The target was a type II toxin-antitoxin system RelE/ParE family toxin from an unclassified Rhizobium.

Target sequence: MAELVFTNRAKRDLRRMWQTIARHNNTAADGLYQRMMAKLQRASAYPFIGPARPEIAERARVIVEGNYIAIYEPTNTGILVVGIVDGRRDPETW

Starting nanobody, numbered sequentially along the chain: QVQLQESGGGLVQAGGSLRLSCAASGSDFSDAQMGWYRQAPGKQREFVAISSPDAIQYAGSVKGRFTISRDNAKNTVYLQMNSLEPEDTAVYYCNVATIDDPYWGQGTQVTVSA

Modelled complex:
């Protein structure tokens, strides 16, 4: 069973990502959201497809879509998404 | 075109050993998650072992008896199965997964007799 779970921070990040793109193009914002979700759902079934990023956190792995980076960790039943950040921003602010 | 070729299954007595191989072709999978799953009759497919560039994991039921390894130059993943038990009887599936696509082998039968 593959579970995709988001922290409260990650839910807010996902909404902010959509809103940022939607200011200019709602269709593009929806497309980005759908592609990110598809990648995260794949990672929930195959938790080690995202490269490890231990400099972010011990169990952190990442998935990239466009300019955005989803930060997740594997769990016993899938993944937990802990944040979604604009990869063009300073990594120290993530 | 990606193709997976599994080999090494068969019939073996309890306590015996088998080595499964899965050769992938059609792409470079050195960064992929590669692994083995199995499905016994009437049961759900279950995780056995996976290898990624930075992690190896085993199902608790096979830890200590099974060893996964990979040869990136050959795009091949192996499963060494020692101390086989009748409960290991299943069809074993090779899996190669990237962020874009998962690929599955056709399966190879492993039968462990008492």
């Amino acid at each position: 069973m593959a579970e995709l779970v988001f922290t409260n921070r990650a839910k807010r990040d996902l909404r902010r990502m959509w809103q940022t793109i939607a200011r200019h193009n709602n269709t593009a914002a929806d497309g980005l959201y759908q592609r990110m979700m598809a990648k995260l759902q794949r990672a929930s079934a195959y938790p080690f497809i995202g490269p490890a990023r231990p400099e972010i956190a011990e169990r952190a792995r990442v998935i990239v879509e466009g300019n955005y980076i989803a930060i997740y960790e594997p769990t016993n039943t899938g993944i937990l998404v802990v944040g979604i950040v604009d990869g063009r921003r300073d990594p120290e602010t993530w | 075109q990606v193709q997976l070729q599994e080999s090494g299954g068969g019939l073996v007595q309890a306590g015996g050993s088998l080595r499964l191989s899965c050769a992938a072709s059609g792409s470079d999978f050195s960064d992929a998650q590669m692994g083995w799953y199995r499905q016994a009759p009437g049961k759900q497919r279950e995780f056995v072992a996976i290898s990624s560039p930075d992690a190896i994991q085993y199902a608790g039921s096979v830890k200590g008896r099974f060893t996964i390894s990979r040869d990136n130059a050959k795009n091949t993943v192996y499963l060494q199965m020692n101390s086989l038990e009748p409960e290991d009887t299943a069809v074993y599936y090779c899996n190669v997964a990237t962020i874009d696509d998962p690929y599955w082998g056709q399966g190879t039968q492993v039968t462990v007799s008492a």

All structures and binding changes described here were predicted by computer, and none was measured at the bench.

## Mutant 1: D54G, A55F

The D54G/A55F mutant was predicted to bind the target less well than the starting nanobody, which served as the first reference. The mutations removed a negative charge from the binder's CDR2 and put an aromatic ring beside it. Neither design had a reliable docking position, so no contact could explain the decline.

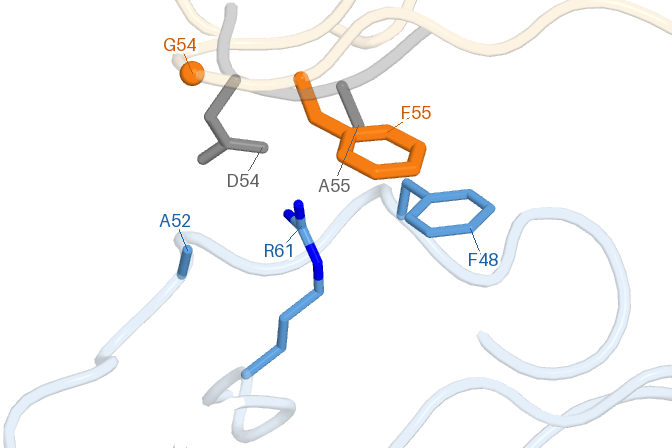
The binder's D54G and A55F are shown with target Phe48, Ala52 and Arg61, with old side chains gray, new ones orange and target residues blue. Dashes in these pictures mark polar contacts in a single prediction; only those that persist from model to model count as bonds in the text.

## Mutant 2: D54N, N95Y, I99L

Compared with the reference, the binder carrying D54N, N95Y and I99L lost predicted affinity. Its Asp54 in CDR2 became a neutral amide, while CDR3 received a bulky ring at position 95 and a differently branched side chain at 99. Placement on the target remained uncertain, and the three effects could not be separated.

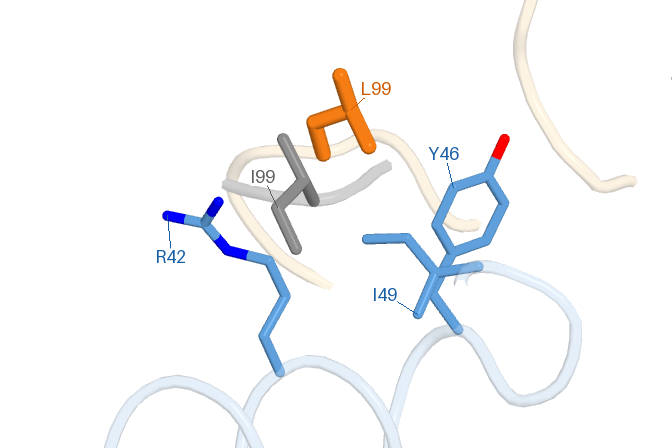
The binder's I99L is shown near target Arg42, Tyr46 and Ile49, with the old binder laid onto the new pose.

## Mutant 3: Q33A, A55R, I99L

Together, Q33A, A55R and I99L decreased the modelled affinity. The binder lost a polar side chain in CDR1, gained a positive charge in CDR2 and again had leucine at position 99 in CDR3. There was still no trustworthy interface from which to read a cause.

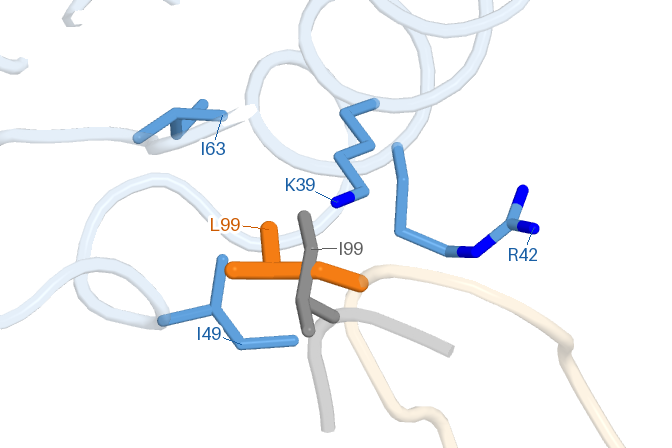
The binder's I99L is shown with target Lys39, Arg42, Ile49 and Ile63.

## Mutant 4: Q33A, P53T, I56T

With Q33A, P53T and I56T, predicted binding went down. Besides shortening the binder's Gln33, these mutations replaced a rigid proline and a hydrophobic isoleucine in CDR2 with small, polar threonines. That may have loosened the loop, but the complex was too uncertain to tell.

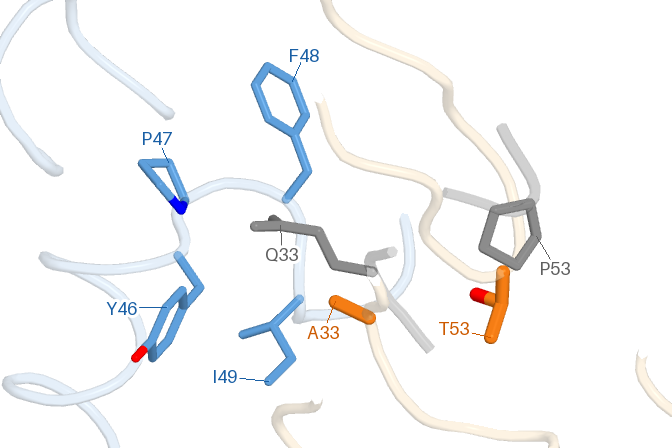
The binder's Q33A and P53T are shown with target Tyr46, Pro47, Phe48 and Ile49.

## Mutant 5: I99Y, D101Y, P102Q

The I99Y/D101Y/P102Q mutant behaved as a weaker binder in the prediction. Its CDR3 gained two aromatic rings and lost an acid and a proline. Tyrosines are common in antibody interfaces, but these did not settle the binder into a definite position. The starting nanobody remained the reference.

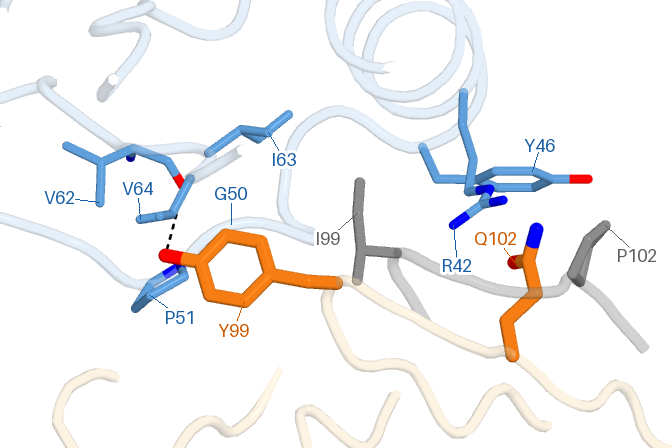
The binder's I99Y and P102Q are shown with target residues including Arg42, Tyr46, Pro51 and Ile63.

## Mutant 6: I50R, I99V, D100K

The I50R/I99V/D100K mutant was expected to bind far better, and it became the reference. A well-defined complex now appeared. The binder's Arg50, in CDR2, lay against Pro47 and Phe48 in a target loop. In CDR3, Val99 touched Ile49 of that loop, and the backbones of Val99 and Lys100 both hydrogen-bonded to Arg42 on a target helix.

Arginine offers a long stem for packing and a tip that donates hydrogen bonds, which plausibly suited this partly hydrophobic surface. Because the mutations arrived together, however, none could be given the credit alone.

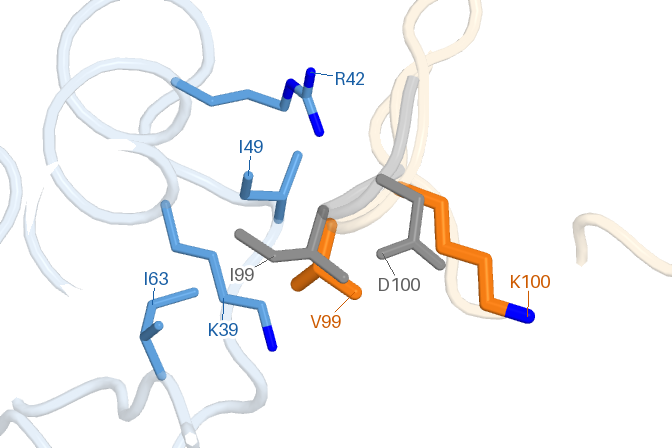
The binder's I99V and D100K are shown with target Lys39, Arg42, Ile49 and Ile63.

## Mutant 7: D54A, A55L, T98L

Relative to the new reference, the binder with D54A, A55L and T98L showed a large loss of predicted affinity. Its Asp54 had formed a salt bridge with Arg61 on a target strand, its Ala55 had rested on target Phe48, and its Thr98 had only grazed target Arg42 and Ile49. The mutant could no longer be placed reliably. Alanine cannot make that salt bridge, and either leucine may have crowded the interface.

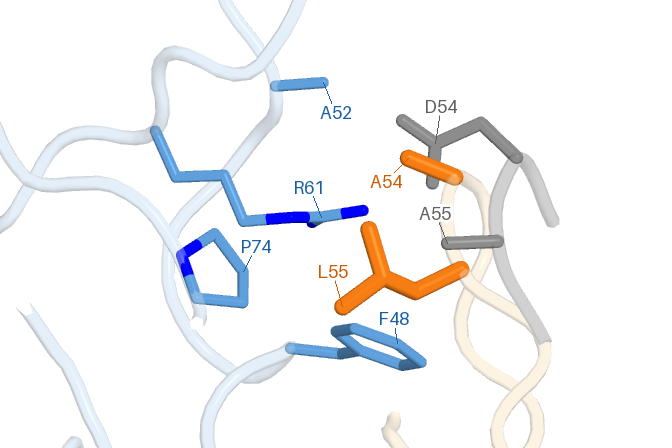
The binder's D54A and A55L are shown with target Phe48, Ala52, Arg61 and Pro74, with the mutant laid onto the earlier design's pose.

## Mutant 8: K100D, P102E

The K100D and P102E mutations increased the computed affinity, and both were carried forward. The binder's Pro102 had simply leaned on target Tyr46. Glu102 kept that contact, added a hydrogen bond to the tyrosine and formed a salt bridge with target Arg42.

Position 100, now back to its original aspartate, lost its backbone hydrogen bond to Arg42, but the backbones of the binder's Thr98 and Asp101 each gained one. A more acidic CDR3 probably suited this positive part of the target, although the two mutations were not tested separately.

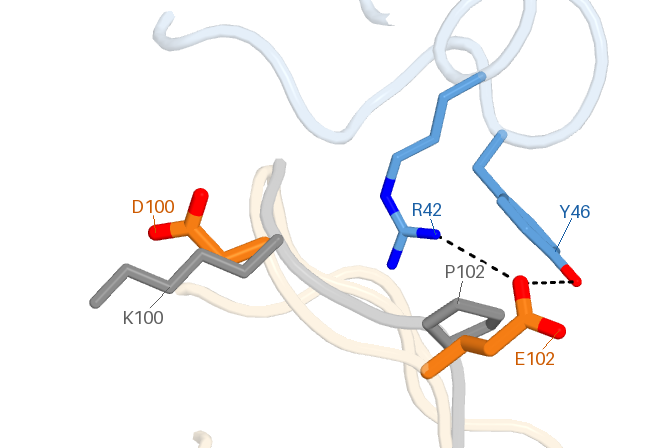
The binder's K100D and P102E are shown with target Arg42 and Tyr46.

## Mutant 9: S52Y

With S52Y, predicted binding went up, and this mutant became the reference. The binder's Ser52, in CDR2, had reached only target Phe48, whereas Tyr52 lay across Tyr46, Phe48 and Ile49. A broad aromatic ring is a natural partner for such a cluster of rings and hydrocarbon.

The surroundings adjusted too. The binder's Asn95 gained packing and a hydrogen bond with target Tyr46, while its Gln33 let go of target Phe48 and its Arg50 left target Pro47. As a lone mutation, S52Y could be credited with the net gain.

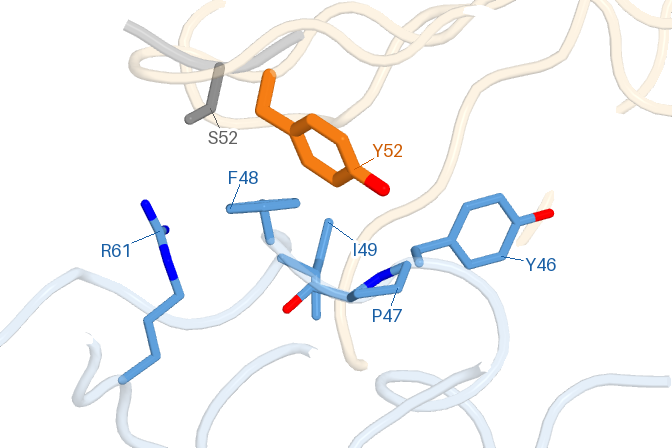
The binder's S52Y is shown with target Tyr46, Pro47, Phe48, Ile49 and Arg61.

## Mutant 10: Q33L, D100Q

The Q33L/D100Q mutant was modelled as a much poorer binder. In CDR1, Leu33 kept the glutamine's contact with target Tyr46 and added Ile49. In CDR3, Gln100 settled against target Lys39, which the aspartate had only brushed.

Elsewhere, the binder lost the hydrogen bonds from its Arg50 to the backbone of target Ala45 and from its Asn95 to target Tyr46, and its Gln57 came off target Phe48. The extra packing apparently did not repay these losses and the removal of an acid near target Lys39 and Arg42.

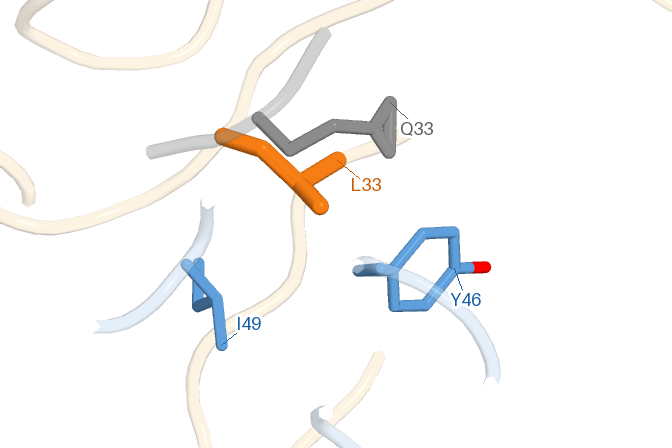
The binder's Q33L is shown with target Tyr46 and Ile49.

## Mutant 11: Y52S, A55R, Q57S

The Y52S/A55R/Q57S mutant was predicted to bind far worse. All three CDR2 positions still touched target Phe48, but Ser52 no longer reached Tyr46 or Ile49, and Arg55 brought a positive charge close to target Arg59 and Arg61.

The binder's Gln33 and Arg50 regained their earlier contacts with the target loop, while Arg50, Asn95 and Thr98 each lost a hydrogen bond. Undoing S52Y presumably explained part of the drop, and charge repulsion may have deepened it.

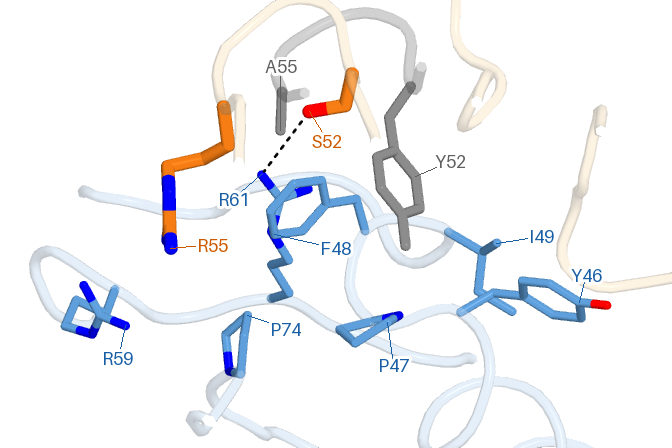
The binder's Y52S and A55R are shown with target residues including Tyr46, Phe48, Ile49, Arg59 and Arg61.

## Mutant 12: Y52E, D54M, N95S

Against the reference, the binder carrying Y52E, D54M and N95S suffered a steep fall in expected affinity. Its Tyr52 had covered the target's hydrophobic loop, its Asp54 had paired with target Arg61, and its Asn95 had hydrogen-bonded to target Tyr46. No dependable complex remained. Glutamate is a poor match for a greasy surface, methionine has no charge to offer Arg61, and serine may have been too short, so any of them could have contributed.

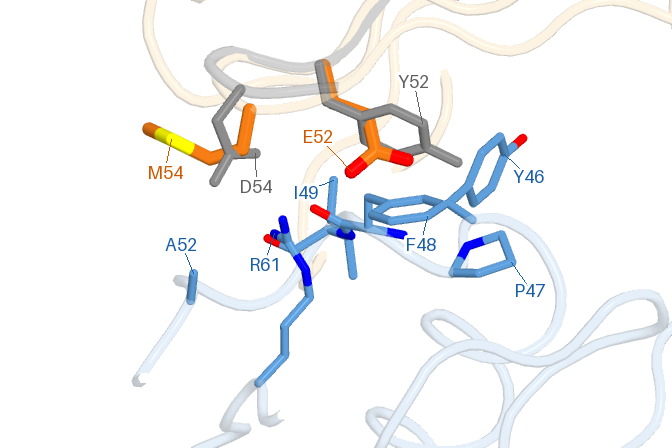
The binder's Y52E and D54M are shown with target residues including Tyr46, Phe48, Ile49 and Arg61, with the mutant laid onto the earlier design's pose.

## Mutant 13: Y52V

On its own, Y52V sharply decreased the predicted affinity. The binder's Val52 kept target Phe48 but lost Tyr46 and Ile49, probably for lack of reach. The hydrogen bond from binder Arg50 to target Ala45 also disappeared, as did the contact between binder Ala55 and target Phe48. A new backbone hydrogen bond from binder Asp100 to target Arg42 did not compensate.

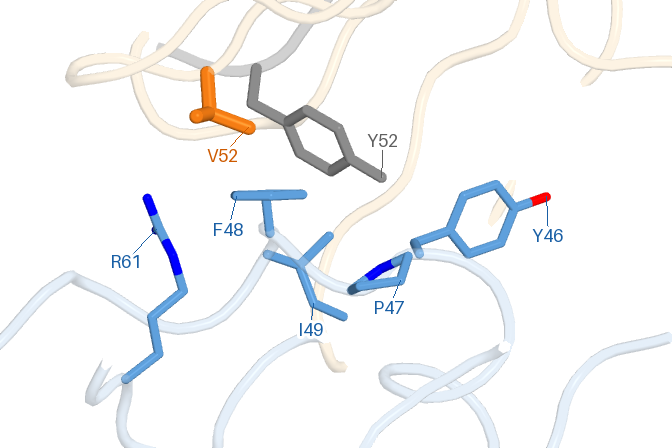
The binder's Y52V is shown with target Tyr46, Pro47, Phe48, Ile49 and Arg61.

## Mutant 14: Q33D, R50K, D101N

With Q33D, R50K and D101N, modelled binding went down steeply. The binder's Gln33 and Arg50 had both pressed against target Tyr46, with Arg50 also hydrogen-bonding to the backbone of target Ala45, while its Asp101 had lightly touched target Arg42. The mutant had no clear docking position.

Lysine keeps arginine's charge but lacks its flat tip with several hydrogen-bond donors. That may have mattered, as may the new acid beside the target's tyrosine or the lost acid near its arginine.

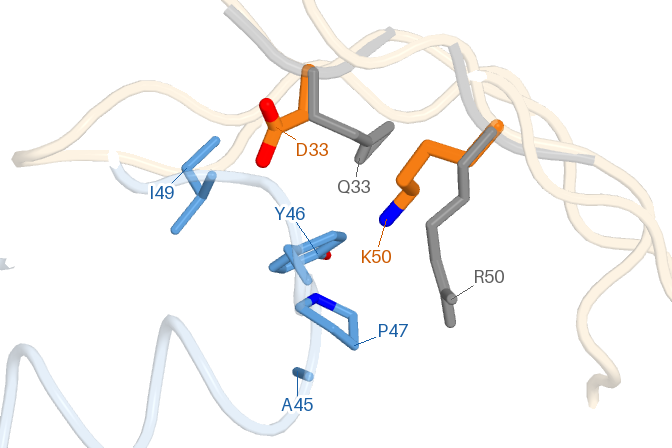
The binder's Q33D and R50K are shown with target Ala45, Tyr46, Pro47 and Ile49, with the mutant laid onto the earlier design's pose.

## Mutant 15: V99I

The V99I mutant behaved about like the reference in the prediction, and valine was retained. The binder's Val99 had touched target Ile49. Ile99 instead lay against target Lys39, Arg42 and Ile63, and its backbone hydrogen-bonded to Arg42. More contacts thus brought no clear benefit. The result also suggested that I99V had not been the main source of the gain in mutant 6.

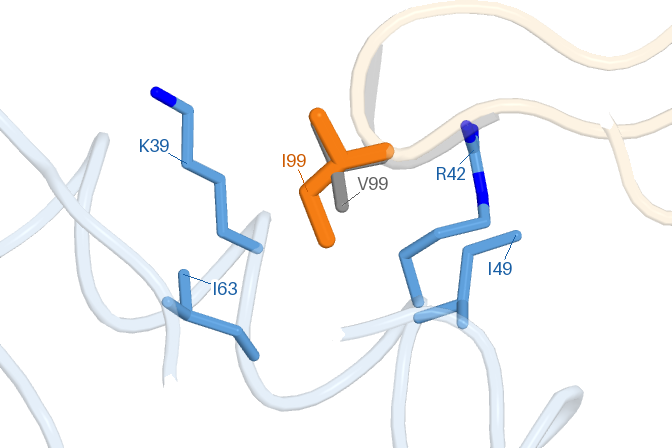
The binder's V99I is shown with target Lys39, Arg42, Ile49 and Ile63.

## Mutant 16: Y52K, A97P

The Y52K/A97P mutant was expected to bind much more weakly. The binder's Tyr52 and Ala97 had both contacted target Tyr46, and the mutant could not be positioned with confidence. Lysine replaced the broad ring with a flexible, charged chain, while proline may have distorted the CDR3 backbone just before Thr98, the binder residue that hydrogen-bonded to target Arg42.

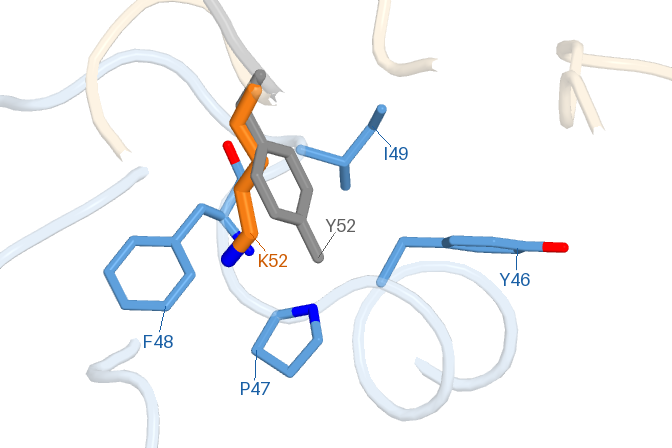
The binder's Y52K is shown with target Tyr46, Pro47, Phe48 and Ile49, with the mutant laid onto the earlier design's pose.

## Mutant 17: N95L, T98W, E102K

Compared with the reference, the binder with N95L, T98W and E102K showed a large loss of computed affinity. Its Asn95 and Glu102 had each hydrogen-bonded to target Tyr46, and its Thr98 backbone to target Arg42. The modelled complex became unreliable. Leucine's side chain cannot hydrogen-bond, tryptophan may not have fitted, and lysine reversed a charge near Arg42, but their individual costs were unknown.

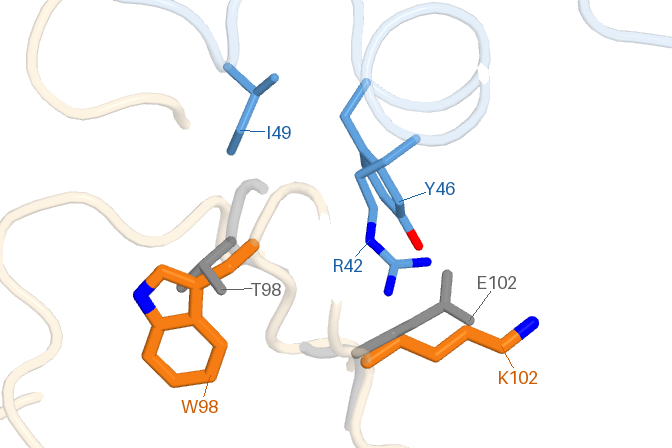
The binder's T98W and E102K are shown with target Arg42, Tyr46 and Ile49, with the mutant laid onto the earlier design's pose.

## Mutant 18: Y52L

The single Y52L mutation greatly decreased the predicted affinity. Like valine, the binder's Leu52 touched only target Phe48. Again binder Arg50 lost its hydrogen bond to target Ala45 and binder Ala55 left Phe48, while binder Asp100 gained a backbone hydrogen bond to target Arg42. This time binder Gln33 also came off target Tyr46. Hydrophobicity alone seemed insufficient at position 52, where the tyrosine's length and flat shape probably mattered.

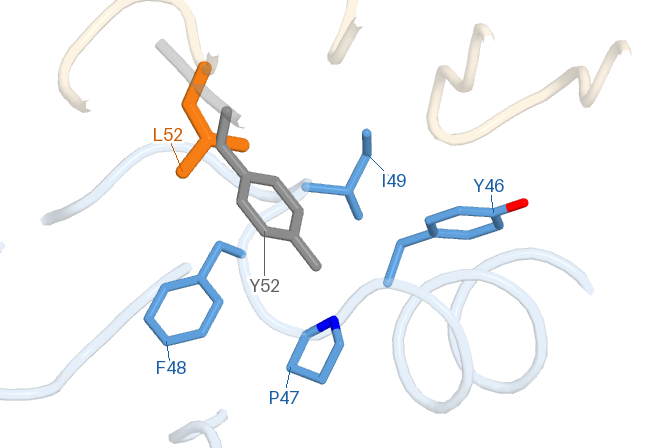
The binder's Y52L is shown with target Tyr46, Pro47, Phe48 and Ile49.

## What the predictions favored

The best design was mutant 9, which carried I50R, S52Y, I99V and P102E. It had a confidently modelled interface and was predicted to bind far better than the starting nanobody.

Final sequence: QVQLQESGGGLVQAGGSLRLSCAASGSDFSDAQMGWYRQAPGKQREFVARSYPDAIQYAGSVKGRFTISRDNAKNTVYLQMNSLEPEDTAVYYCNVATVDDEYWGQGTQVTVSA

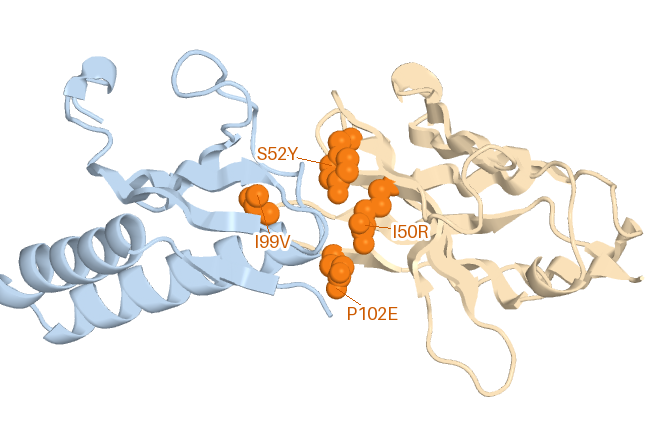
The whole final complex is shown with the target pale blue, the binder pale orange and the side chains that differ from the start as orange spheres.

The predictions favored a binder that enclosed the target's Tyr46, Phe48 and Ile49. The clearest preference was for tyrosine at binder position 52, which spanned all three and outperformed serine, valine and leucine in single substitutions. Around target Tyr46, the binder's Gln33 and Ala97 supplied packing, its Asn95 and Glu102 added polar groups for hydrogen bonds, and its Arg50 both packed and reached the backbone of target Ala45. The binder's Ala55 and Gln57 covered target Phe48, and position 99 accepted either valine or isoleucine.

Near the target's positive residues, the models favored an acid at binder position 54 opposite Arg61, and an acidic CDR3 that presented the Thr98 backbone to Arg42. These preferences were less certain because they came from combined mutations. On similar evidence, the predictions argued against positive charges at binder positions 55 and 102, charged residues at 52, proline at 97, bulky side chains at 98, and extra packing gained at the expense of the hydrogen bonds to target Ala45 and Tyr46.